Researcher: The target is molybdenum cofactor biosynthesis protein 1 from Actinopteri: MQALIMVEPKPLSKRGRASVVDVGGKLVTHHSAVARAAVRHGEKAFKLVSQNQQAKGYALTVSQIAGILAAKQTSSLIPLCHPLTLDKVNVSLQLEESGWFAAIKATCLTSGRTGVEMEALTAASVAALTFYDMCKAVTHDIVIQELKLLSKDFQQAT

The starting minibinder is: MISLTMRSQPFNEKNAIKAIEKLMEFFQSKTEESFEEFLKLLRKFGLEMELDEEEEESYRRLIESR

This is the structural model for those sequences.
Amino acid sequence: MQALIMVEPKPLSKRGRASVVDVGGKLVTHHSAVARAAVRHGEKAFKLVSQNQQAKGYALTVSQIAGILAAKQTSSLIPLCHPLTLDKVNVSLQLEESGWFAAIKATCLTSGRTGVEMEALTAASVAALTFYDMCKAVTHDIVIQELKLLSKDFQQAT
Amino acid sequence: MISLTMRSQPFNEKNAIKAIEKLMEFFQSKTEESFEEFLKLLRKFGLEMELDEEEEESYRRLIESR
């Protein structure tokens, strides 16, 4: 009576098709990651940027745009990273007078089965490189420091 | 602190160039209208700019000083 089962009673079919798709559409997994970088650009460059709102707004916004673009391009830059769709990329930048540096934080979020730590790291890296590029006319003593992952998490919604 | 958030997929390199150009237009004119046009363009491209209270005041002062 179960001729189809007897034709395909093979564990191989189930084993070869064992996937997470059995959780259905009701369970959503969110992955997030936060990365940081610091760009030490020195007192002279720091004052030029922080004391002129046009220079500050331009330098920060262009760096943030570059970081967002870089997060989307991570699989093109890091060969073992697979393409994925990002639900959110946030890049924030704060000028820190106490050390003459820019603090960059990049946050990435995706829904799916893989983390986004490389996307967050790439965003922070390219934002830092872009800020470096904008400050290099003023000083040659720019150091990008403390590129690191601050956190990663995954969360099952509802 | 200034932050920029992407929440939708249309943002790309061409849109980035346009956003940067619109920001430059704001810094040249320093009008509230050009700032709002910049923010609207960002939202059209799937981006949202957030300014803390200190940065909002700095932009307000820039507009008022023109």
């Amino acid at each position: 009576m179960q001729a189809l089962i007897m034709v395909e009673p093979k564990p191989l079919s189930k084993r070869g098709r064992a996937s997470v798709v059995d959780v259905g559409g009701k369970l959503v997994t969110h992955h997030s990651a936060v990365a940081r970088a610091a760009v030490r650009h020195g007192e002279k460059a720091f004052k030029l940027v922080s004391q002129n709102q046009q220079a500050k707004g331009y330098a920060l916004t262009v760096s943030q745009i570059a970081g967002i673009l870089a997060a989307k391009q991570t699989s093109s830059l890091i060969p073992l990273c697979h393409p994925l769709t990002l639900d959110k990329v946030n890049v924030s930048l704060q000028l820190e007078e106490s050390g003459w540096f820019a603090a960059i934080k990049a946050t990435c979020l995706t829904s799916g089965r893989t983390g986004v730590e490389m996307e967050a790291l790439t965003a922070a890296s390219v934002a830092a490189l872009t800020f470096y590029d904008m400050c290099k006319a003023v000083t040659h003593d720019i150091v990008i420091q403390e590129l690191k992952l601050l956190s990663k998490d995954f969360q099952q919604a509802t | 602190m200034i932050s920029l958030t992407m929440r939708s997929q249309p943002f790309n390199e061409k849109n980035a160039i346009k956003a940067i150009e619109k920001l430059m237009e704001f810094f040249q004119s320093k009008t509230e209208e050009s700032f709002e046009e910049f923010l609207k363009l960002l939202r059209k491209f799937g981006l949202e700019m957030e300014l803390d209270e200190e940065e909002e005041e700095s932009y307000r002062r820039l507009i008022e000083s023109r």

Modeller: All structures and effects on binding here are computed predictions, not measurements.

Researcher: What happens in the first trial, L4N+F27Y?

Modeller: Leu4, in the binder's first strand, lies against target Gln64, Ile65 and Ile68 and pairs backbones with Val91. Phe27, in its first helix, touches target Gln54, Gly57 and Tyr58. The variant scores below the start, which remains the parent sequence until something outscores it. The binder repositions: Asn4 pairs with target Val89 and hydrogen-bonds to Lys72, while Tyr27 loses Gly57. Polar asparagine may suit the hydrophobic site poorly, though this trial isolates neither change.

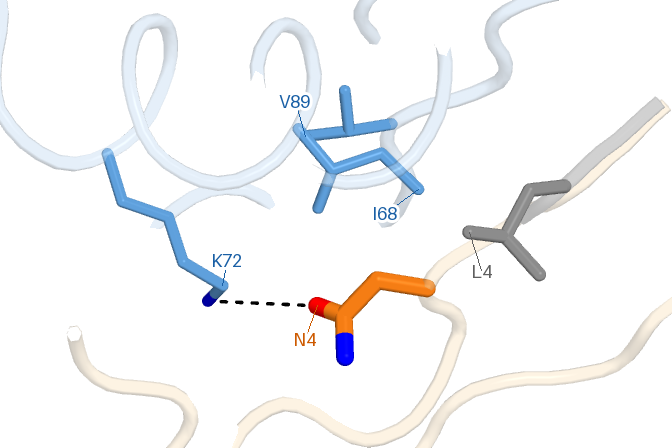
L4N near target Ile68, Lys72 and Val89, with the old binder overlaid on the new pose, the old side chain gray, the new orange and target residues blue. The close-ups each come from a single predicted structure, whose polar contacts are dashed; the text counts only contacts that most of the models share.

Researcher: And E55L, in the binder's third helix?

Modeller: Glu55 forms a salt bridge with target Lys56. This change scores below the parent sequence. Leucine still rests against the lysine but cannot complement its charge, which probably explains the loss.

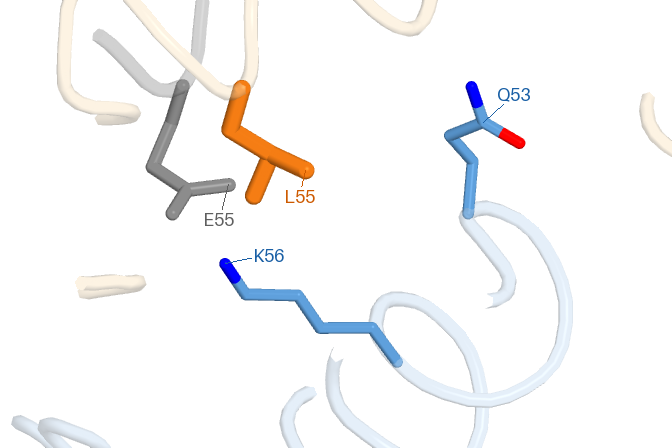
E55L beside target Gln53 and Lys56.

Researcher: How does I2T+F27Y fare?

Modeller: Binder Ile2 touches target Leu60, and its backbone bonds to Gln64 and Leu93; Phe27 lies along target Gln54, Gly57 and Tyr58. The pair scores above the parent sequence, so both changes carry forward. Thr2 keeps those contacts and adds a side-chain hydrogen bond to target Gln64, while Tyr27 bonds to Gln53. Either new hydroxyl, or both, could be responsible.

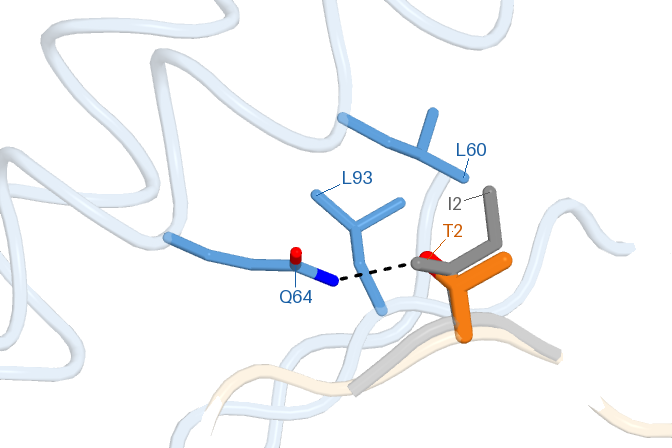
I2T with target Leu60, Gln64 and Leu93.

Researcher: What about Y27R?

Modeller: Binder Tyr27 bonds to target Gln53 and touches Gln54. Arginine scores below it. It contacts target Gln54 and Tyr58 but lacks the Gln53 bond, suggesting that a flexible, charged chain replaces the ring and hydroxyl poorly.

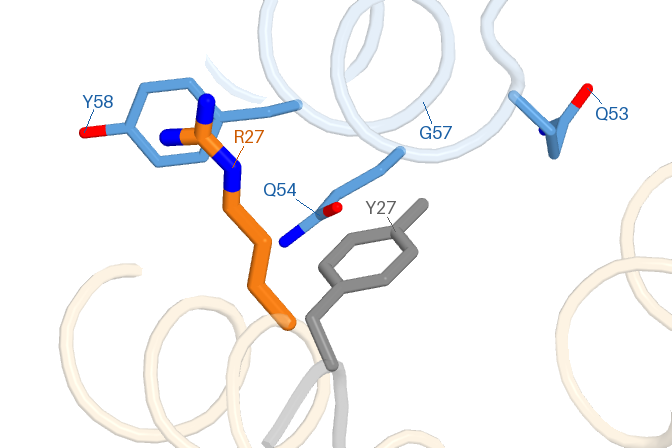
Y27R among target Gln53, Gln54, Gly57 and Tyr58.

Researcher: What does M6L do in the first strand?

Modeller: Binder Met6 nestles against target Ile68, Lys72 and Val89, pairing backbones with the valine. The change scores level with the parent sequence and is not kept. Leucine loses side-chain contact with Val89 but preserves the rest, which apparently suffices.

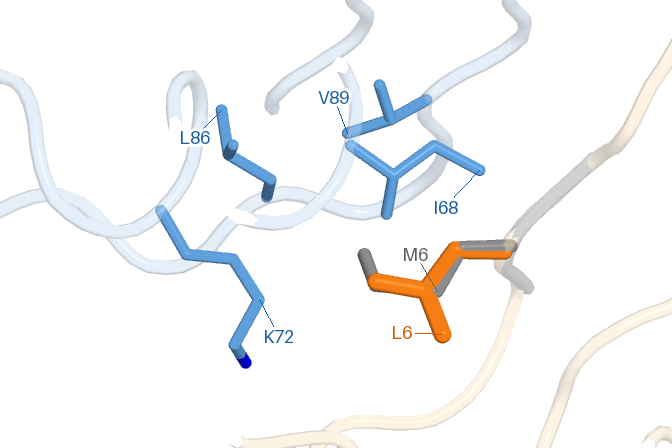
M6L with target Ile68, Lys72, Leu86 and Val89.

Researcher: And R7T+E13R?

Modeller: Binder Arg7 sits against the similarly charged target Lys88, and Glu13, in the first helix, hydrogen-bonds to target Gln73. The result scores about the same, so the parent sequence stays. Thr7 only grazes target Asp87 and Lys88, and Arg13 brushes Leu69. The effects may be small or may cancel.

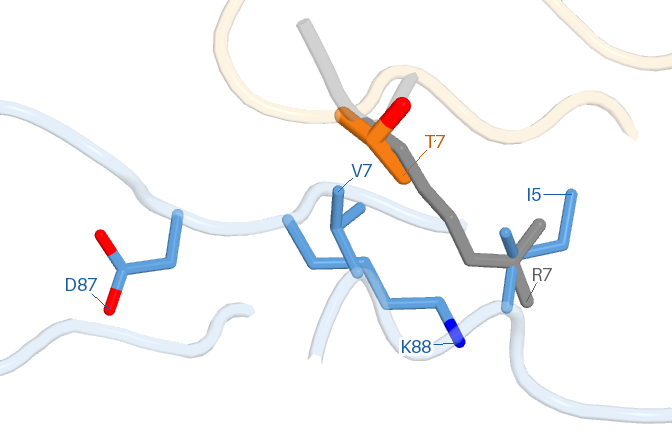
R7T near target Ile5, Val7, Asp87 and Lys88.

Researcher: What about F38H, in the binder's second helix?

Modeller: Phe38 makes only glancing contact with target Thr61. Histidine scores far below it. His38 has no lasting target partner, and the binder moves, losing the backbone pairing between its Thr2 and target Leu93. The phenylalanine may support the binder's own core.

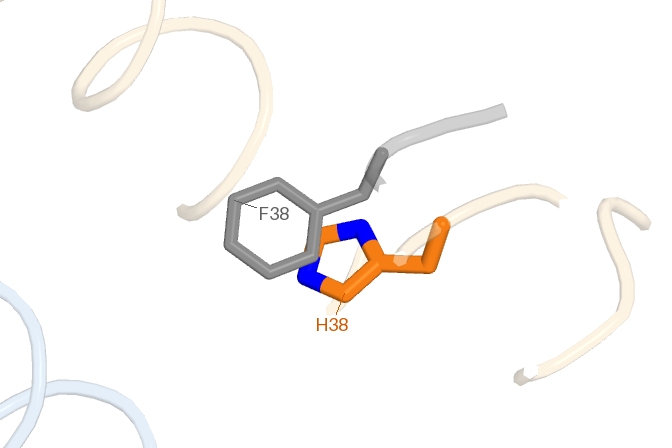
F38H, with the old binder overlaid on the new pose and no target residue near enough to draw.

Researcher: And F38M at the same position?

Modeller: Starting again from the ring that skims target Thr61, this also scores far below the parent sequence. Met38 makes no persistent target contact, and binder Tyr27 loses its bond to target Gln53. Direct contacts cannot explain so large a drop; perhaps the fold needs a large hydrophobic ring here.

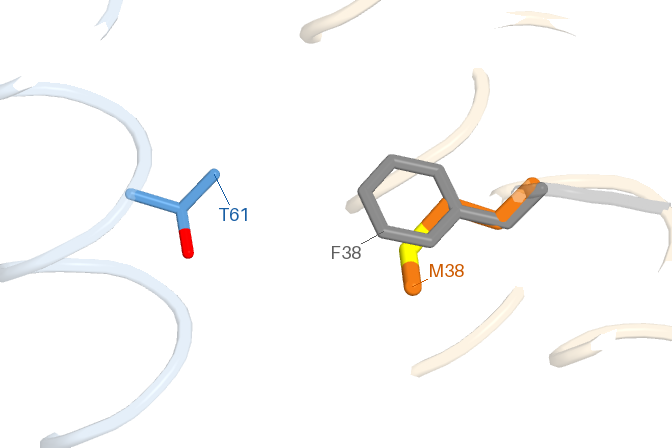
F38M with target Thr61.

Researcher: How does L4V+A19S turn out?

Modeller: Binder Leu4 fits against target Gln64, Ile65 and Ile68, while Ala19, in the first helix, just reaches Ile65. Together the changes score far below the parent sequence, and the binder cannot be placed reliably. Valine may underfill the site, or serine may disturb the helix.

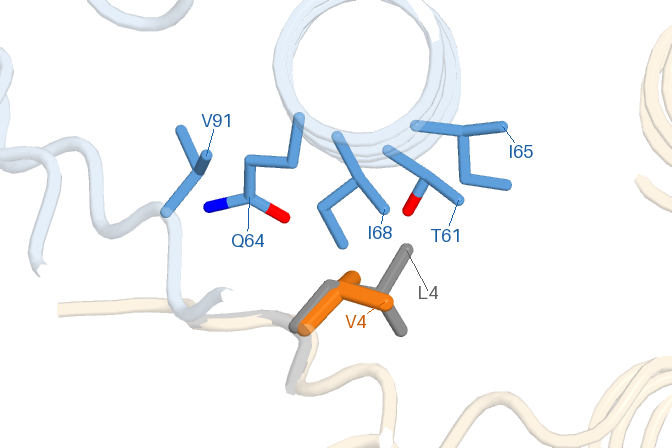
L4V with target Thr61, Gln64, Ile65, Ile68 and Val91.

Researcher: What does R7M give?

Modeller: Binder Arg7 holds its positive charge beside target Lys88. Methionine scores on a par with it and is not adopted. It touches the lysine without repelling it, so that repulsion seems to cost little.

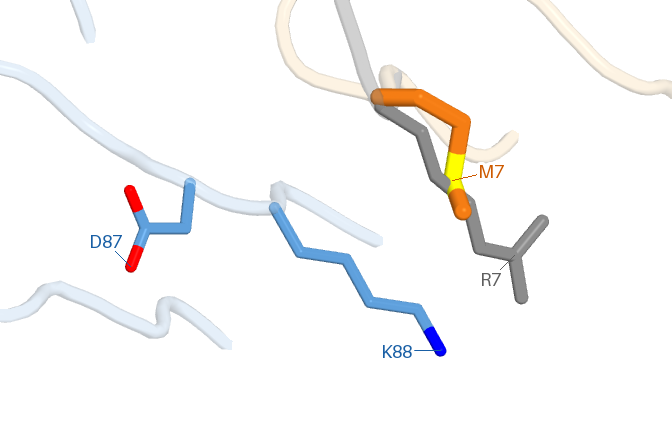
R7M beside target Asp87 and Lys88.

Researcher: And A16L, in the first helix?

Modeller: Binder Ala16 rests on target Leu69. The variant scores below the parent sequence. Leu16 meets target Ile65 instead, and binder Glu13 loses its bond to Gln73. The larger side chain may keep the helices from settling together.

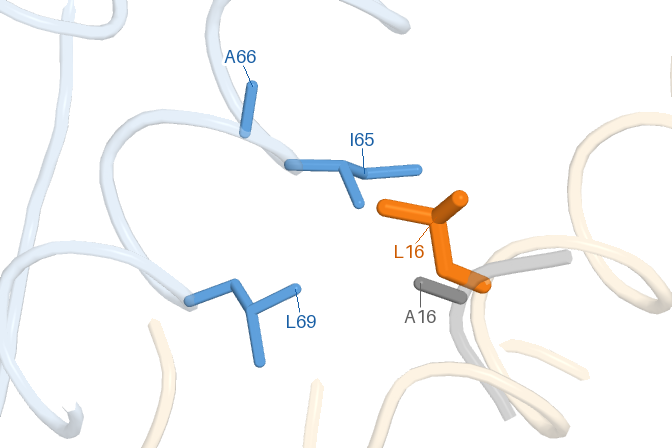
A16L with target Ile65, Ala66 and Leu69.

Researcher: What happens with E13L?

Modeller: Binder Glu13 hydrogen-bonds to target Gln73. Leucine scores about even, leaving the parent sequence unchanged. It merely brushes target Leu69, so the bond looks dispensable, perhaps because water can satisfy the glutamine equally well.

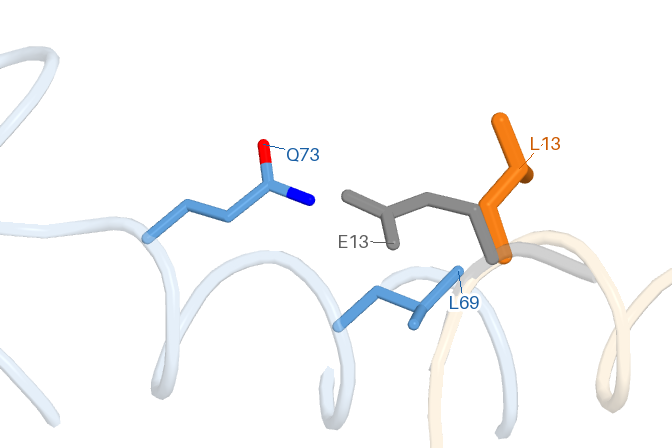
E13L near target Leu69 and Gln73.

Researcher: How about L4I+Y27G?

Modeller: Binder Leu4 contacts target Gln64, Ile65 and Ile68, and Tyr27 engages Gln53 and Gln54. This combination scores below the parent sequence. Ile4 retains the backbone pairing but loses target Ile65, while Gly27 gives up the Gln53 bond and hardly reaches Gln54. Either loss could matter, as could glycine's tendency to loosen helices.

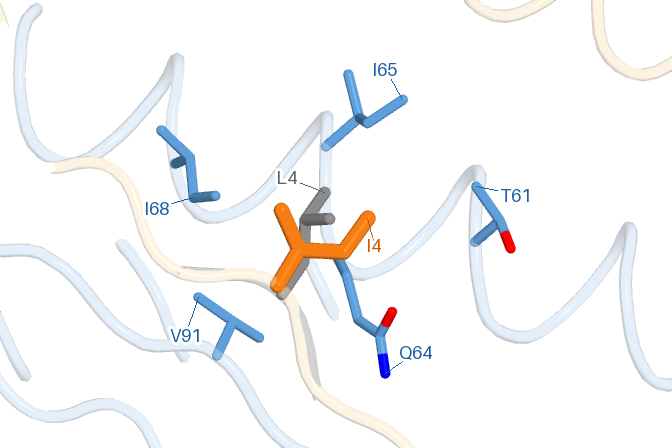
L4I among target Thr61, Gln64, Ile65, Ile68 and Val91.

Researcher: And F11Y+M49N?

Modeller: Phe11, in a binder loop, covers target Ile65, Ile68 and Leu69, and Met49, in the second strand, touches target Thr61. The pair scores far below the parent sequence, with no dependable placement from which to read contacts. Both changes add polarity to hydrophobic side chains, a plausible cause that cannot be assigned to either alone.

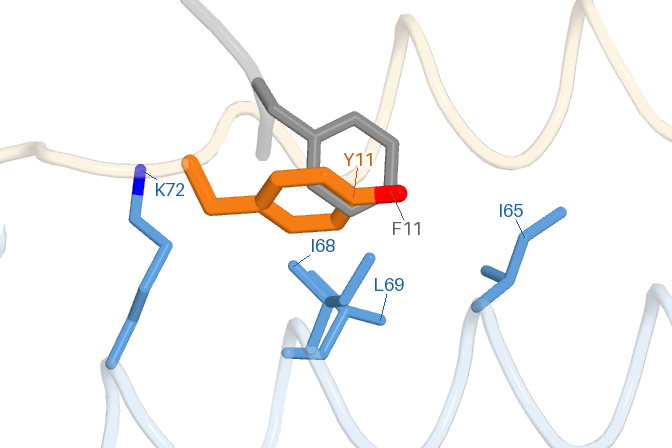
F11Y overlaid on the earlier design's pose, with target Ile65, Ile68, Leu69 and Lys72.

Researcher: What does L4R do?

Modeller: Binder Leu4 tucks against target Gln64, Ile65 and Ile68. Arginine scores far below it, and the arrangement of the complex becomes uncertain. Burying a long, charged side chain beside those isoleucines is probably costly. This single change also supports a role for Leu4 in the earlier paired losses.

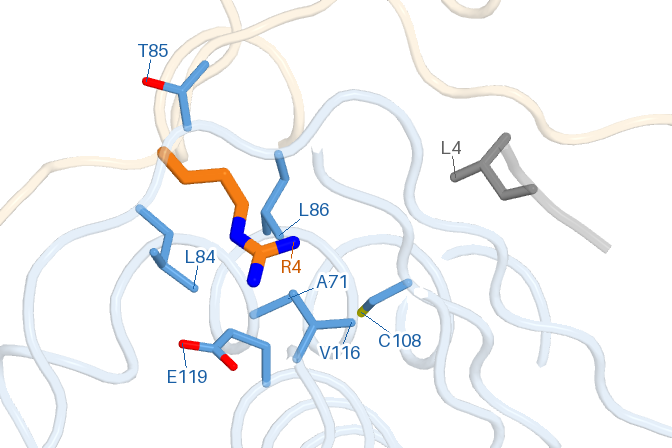
L4R overlaid on the earlier design's pose, with target residues including Ala71, Leu84, Thr85 and Leu86.

Researcher: What about S8G?

Modeller: Ser8, in the loop after the binder's first strand, has no consistent target contact. Glycine scores above it and joins the parent sequence. Gly8 forms a backbone hydrogen bond with target Asp87, and binder Tyr27 gains contact with Gly57. Glycine allows backbone angles that serine disfavors, which may let the strand pairing extend.

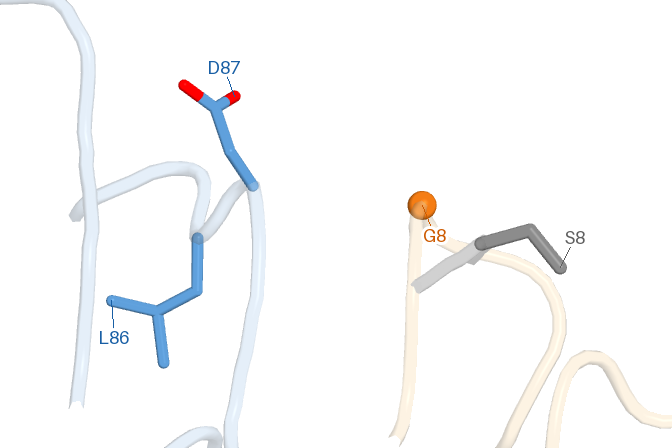
S8G beside target Leu86 and Asp87.

Researcher: And E55N+S58N, in the third helix?

Modeller: Binder Glu55 pairs its charge with target Lys56, while Ser58 lightly touches Gln53 and Lys56. The variant scores below the new parent sequence. Asn55 loses the salt bridge, and Asn58 bonds to target Gln53 as binder Tyr27 and Tyr59 let go of it. The missing charge echoes E55L, though competition for Gln53 may contribute.

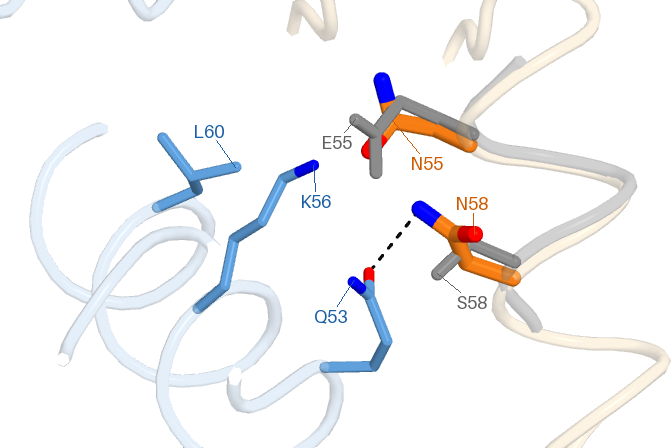
E55N+S58N with target Gln53, Lys56 and Leu60.

Researcher: How does F11A fare?

Modeller: Binder Phe11 spans target Ile65, Ile68 and Leu69, and its backbone bonds to Lys72. Alanine scores far below the parent sequence. It keeps no stable target contact, and binder Ala16, Tyr27 and Tyr59 lose contacts too. The ring likely anchors the binder on this hydrophobic patch.

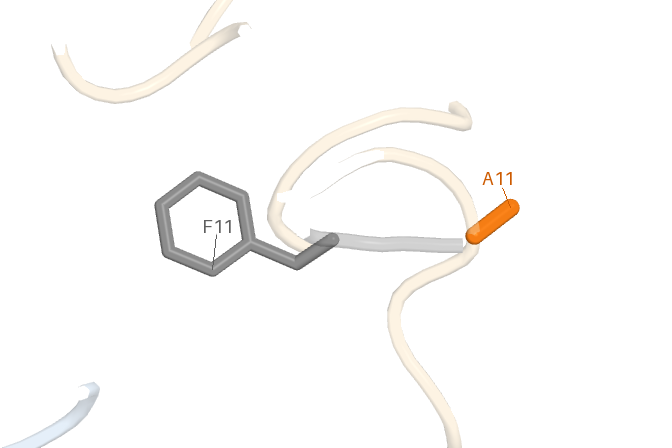
F11A, with the old binder overlaid on the new pose and no target residue within drawing range.

Researcher: Which design is best overall?

Modeller: The one carrying I2T+S8G+F27Y, which scores above the start and has a confidently predicted interface: MTSLTMRGQPFNEKNAIKAIEKLMEFYQSKTEESFEEFLKLLRKFGLEMELDEEEEESYRRLIESR

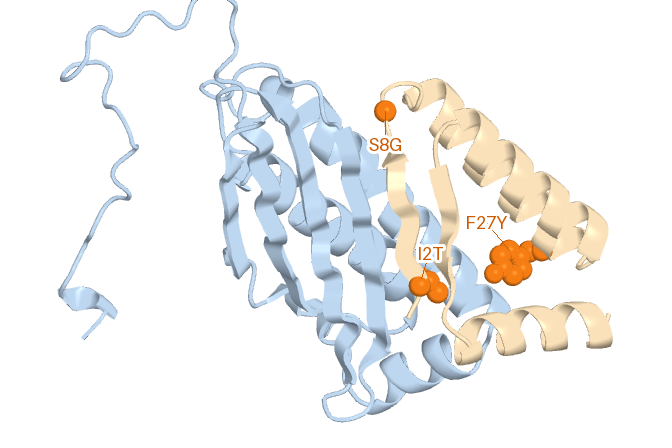
The whole final complex, with the target pale blue, the binder pale orange and the changes I2T+S8G+F27Y as orange spheres.

Researcher: What does this target want from a binder?

Modeller: The predictions favor a binder strand running along the target's own, with positions 2, 4, 6 and 8 making backbone bonds to target Leu93, Val91, Val89 and Asp87. Glycine suits position 8, where the strand gives way to a loop.

They also favor hydrophobic cover for target Ile65, Ile68 and Leu69: leucine at binder position 4, phenylalanine at 11, methionine or leucine at 6, and a small alanine at 16. Binder Ile20, Leu23 and Met24 continue that cover over target Tyr58, though no trial tests them. Binder Phe38 appears to matter indirectly, through the fold.

Around this patch, the preferred polar contacts are a negative charge at binder position 55 for target Lys56, and threonine at 2 with tyrosine at 27 for target Gln64 and Gln53, a gain seen only as a pair. Binder positions 7 and 13 tolerate the replacements tried.

For predicted binding, avoid arginine at binder position 4 or 27, extra bulk at 16, removing the charge at 55, and replacing the phenylalanine at 11 or 38.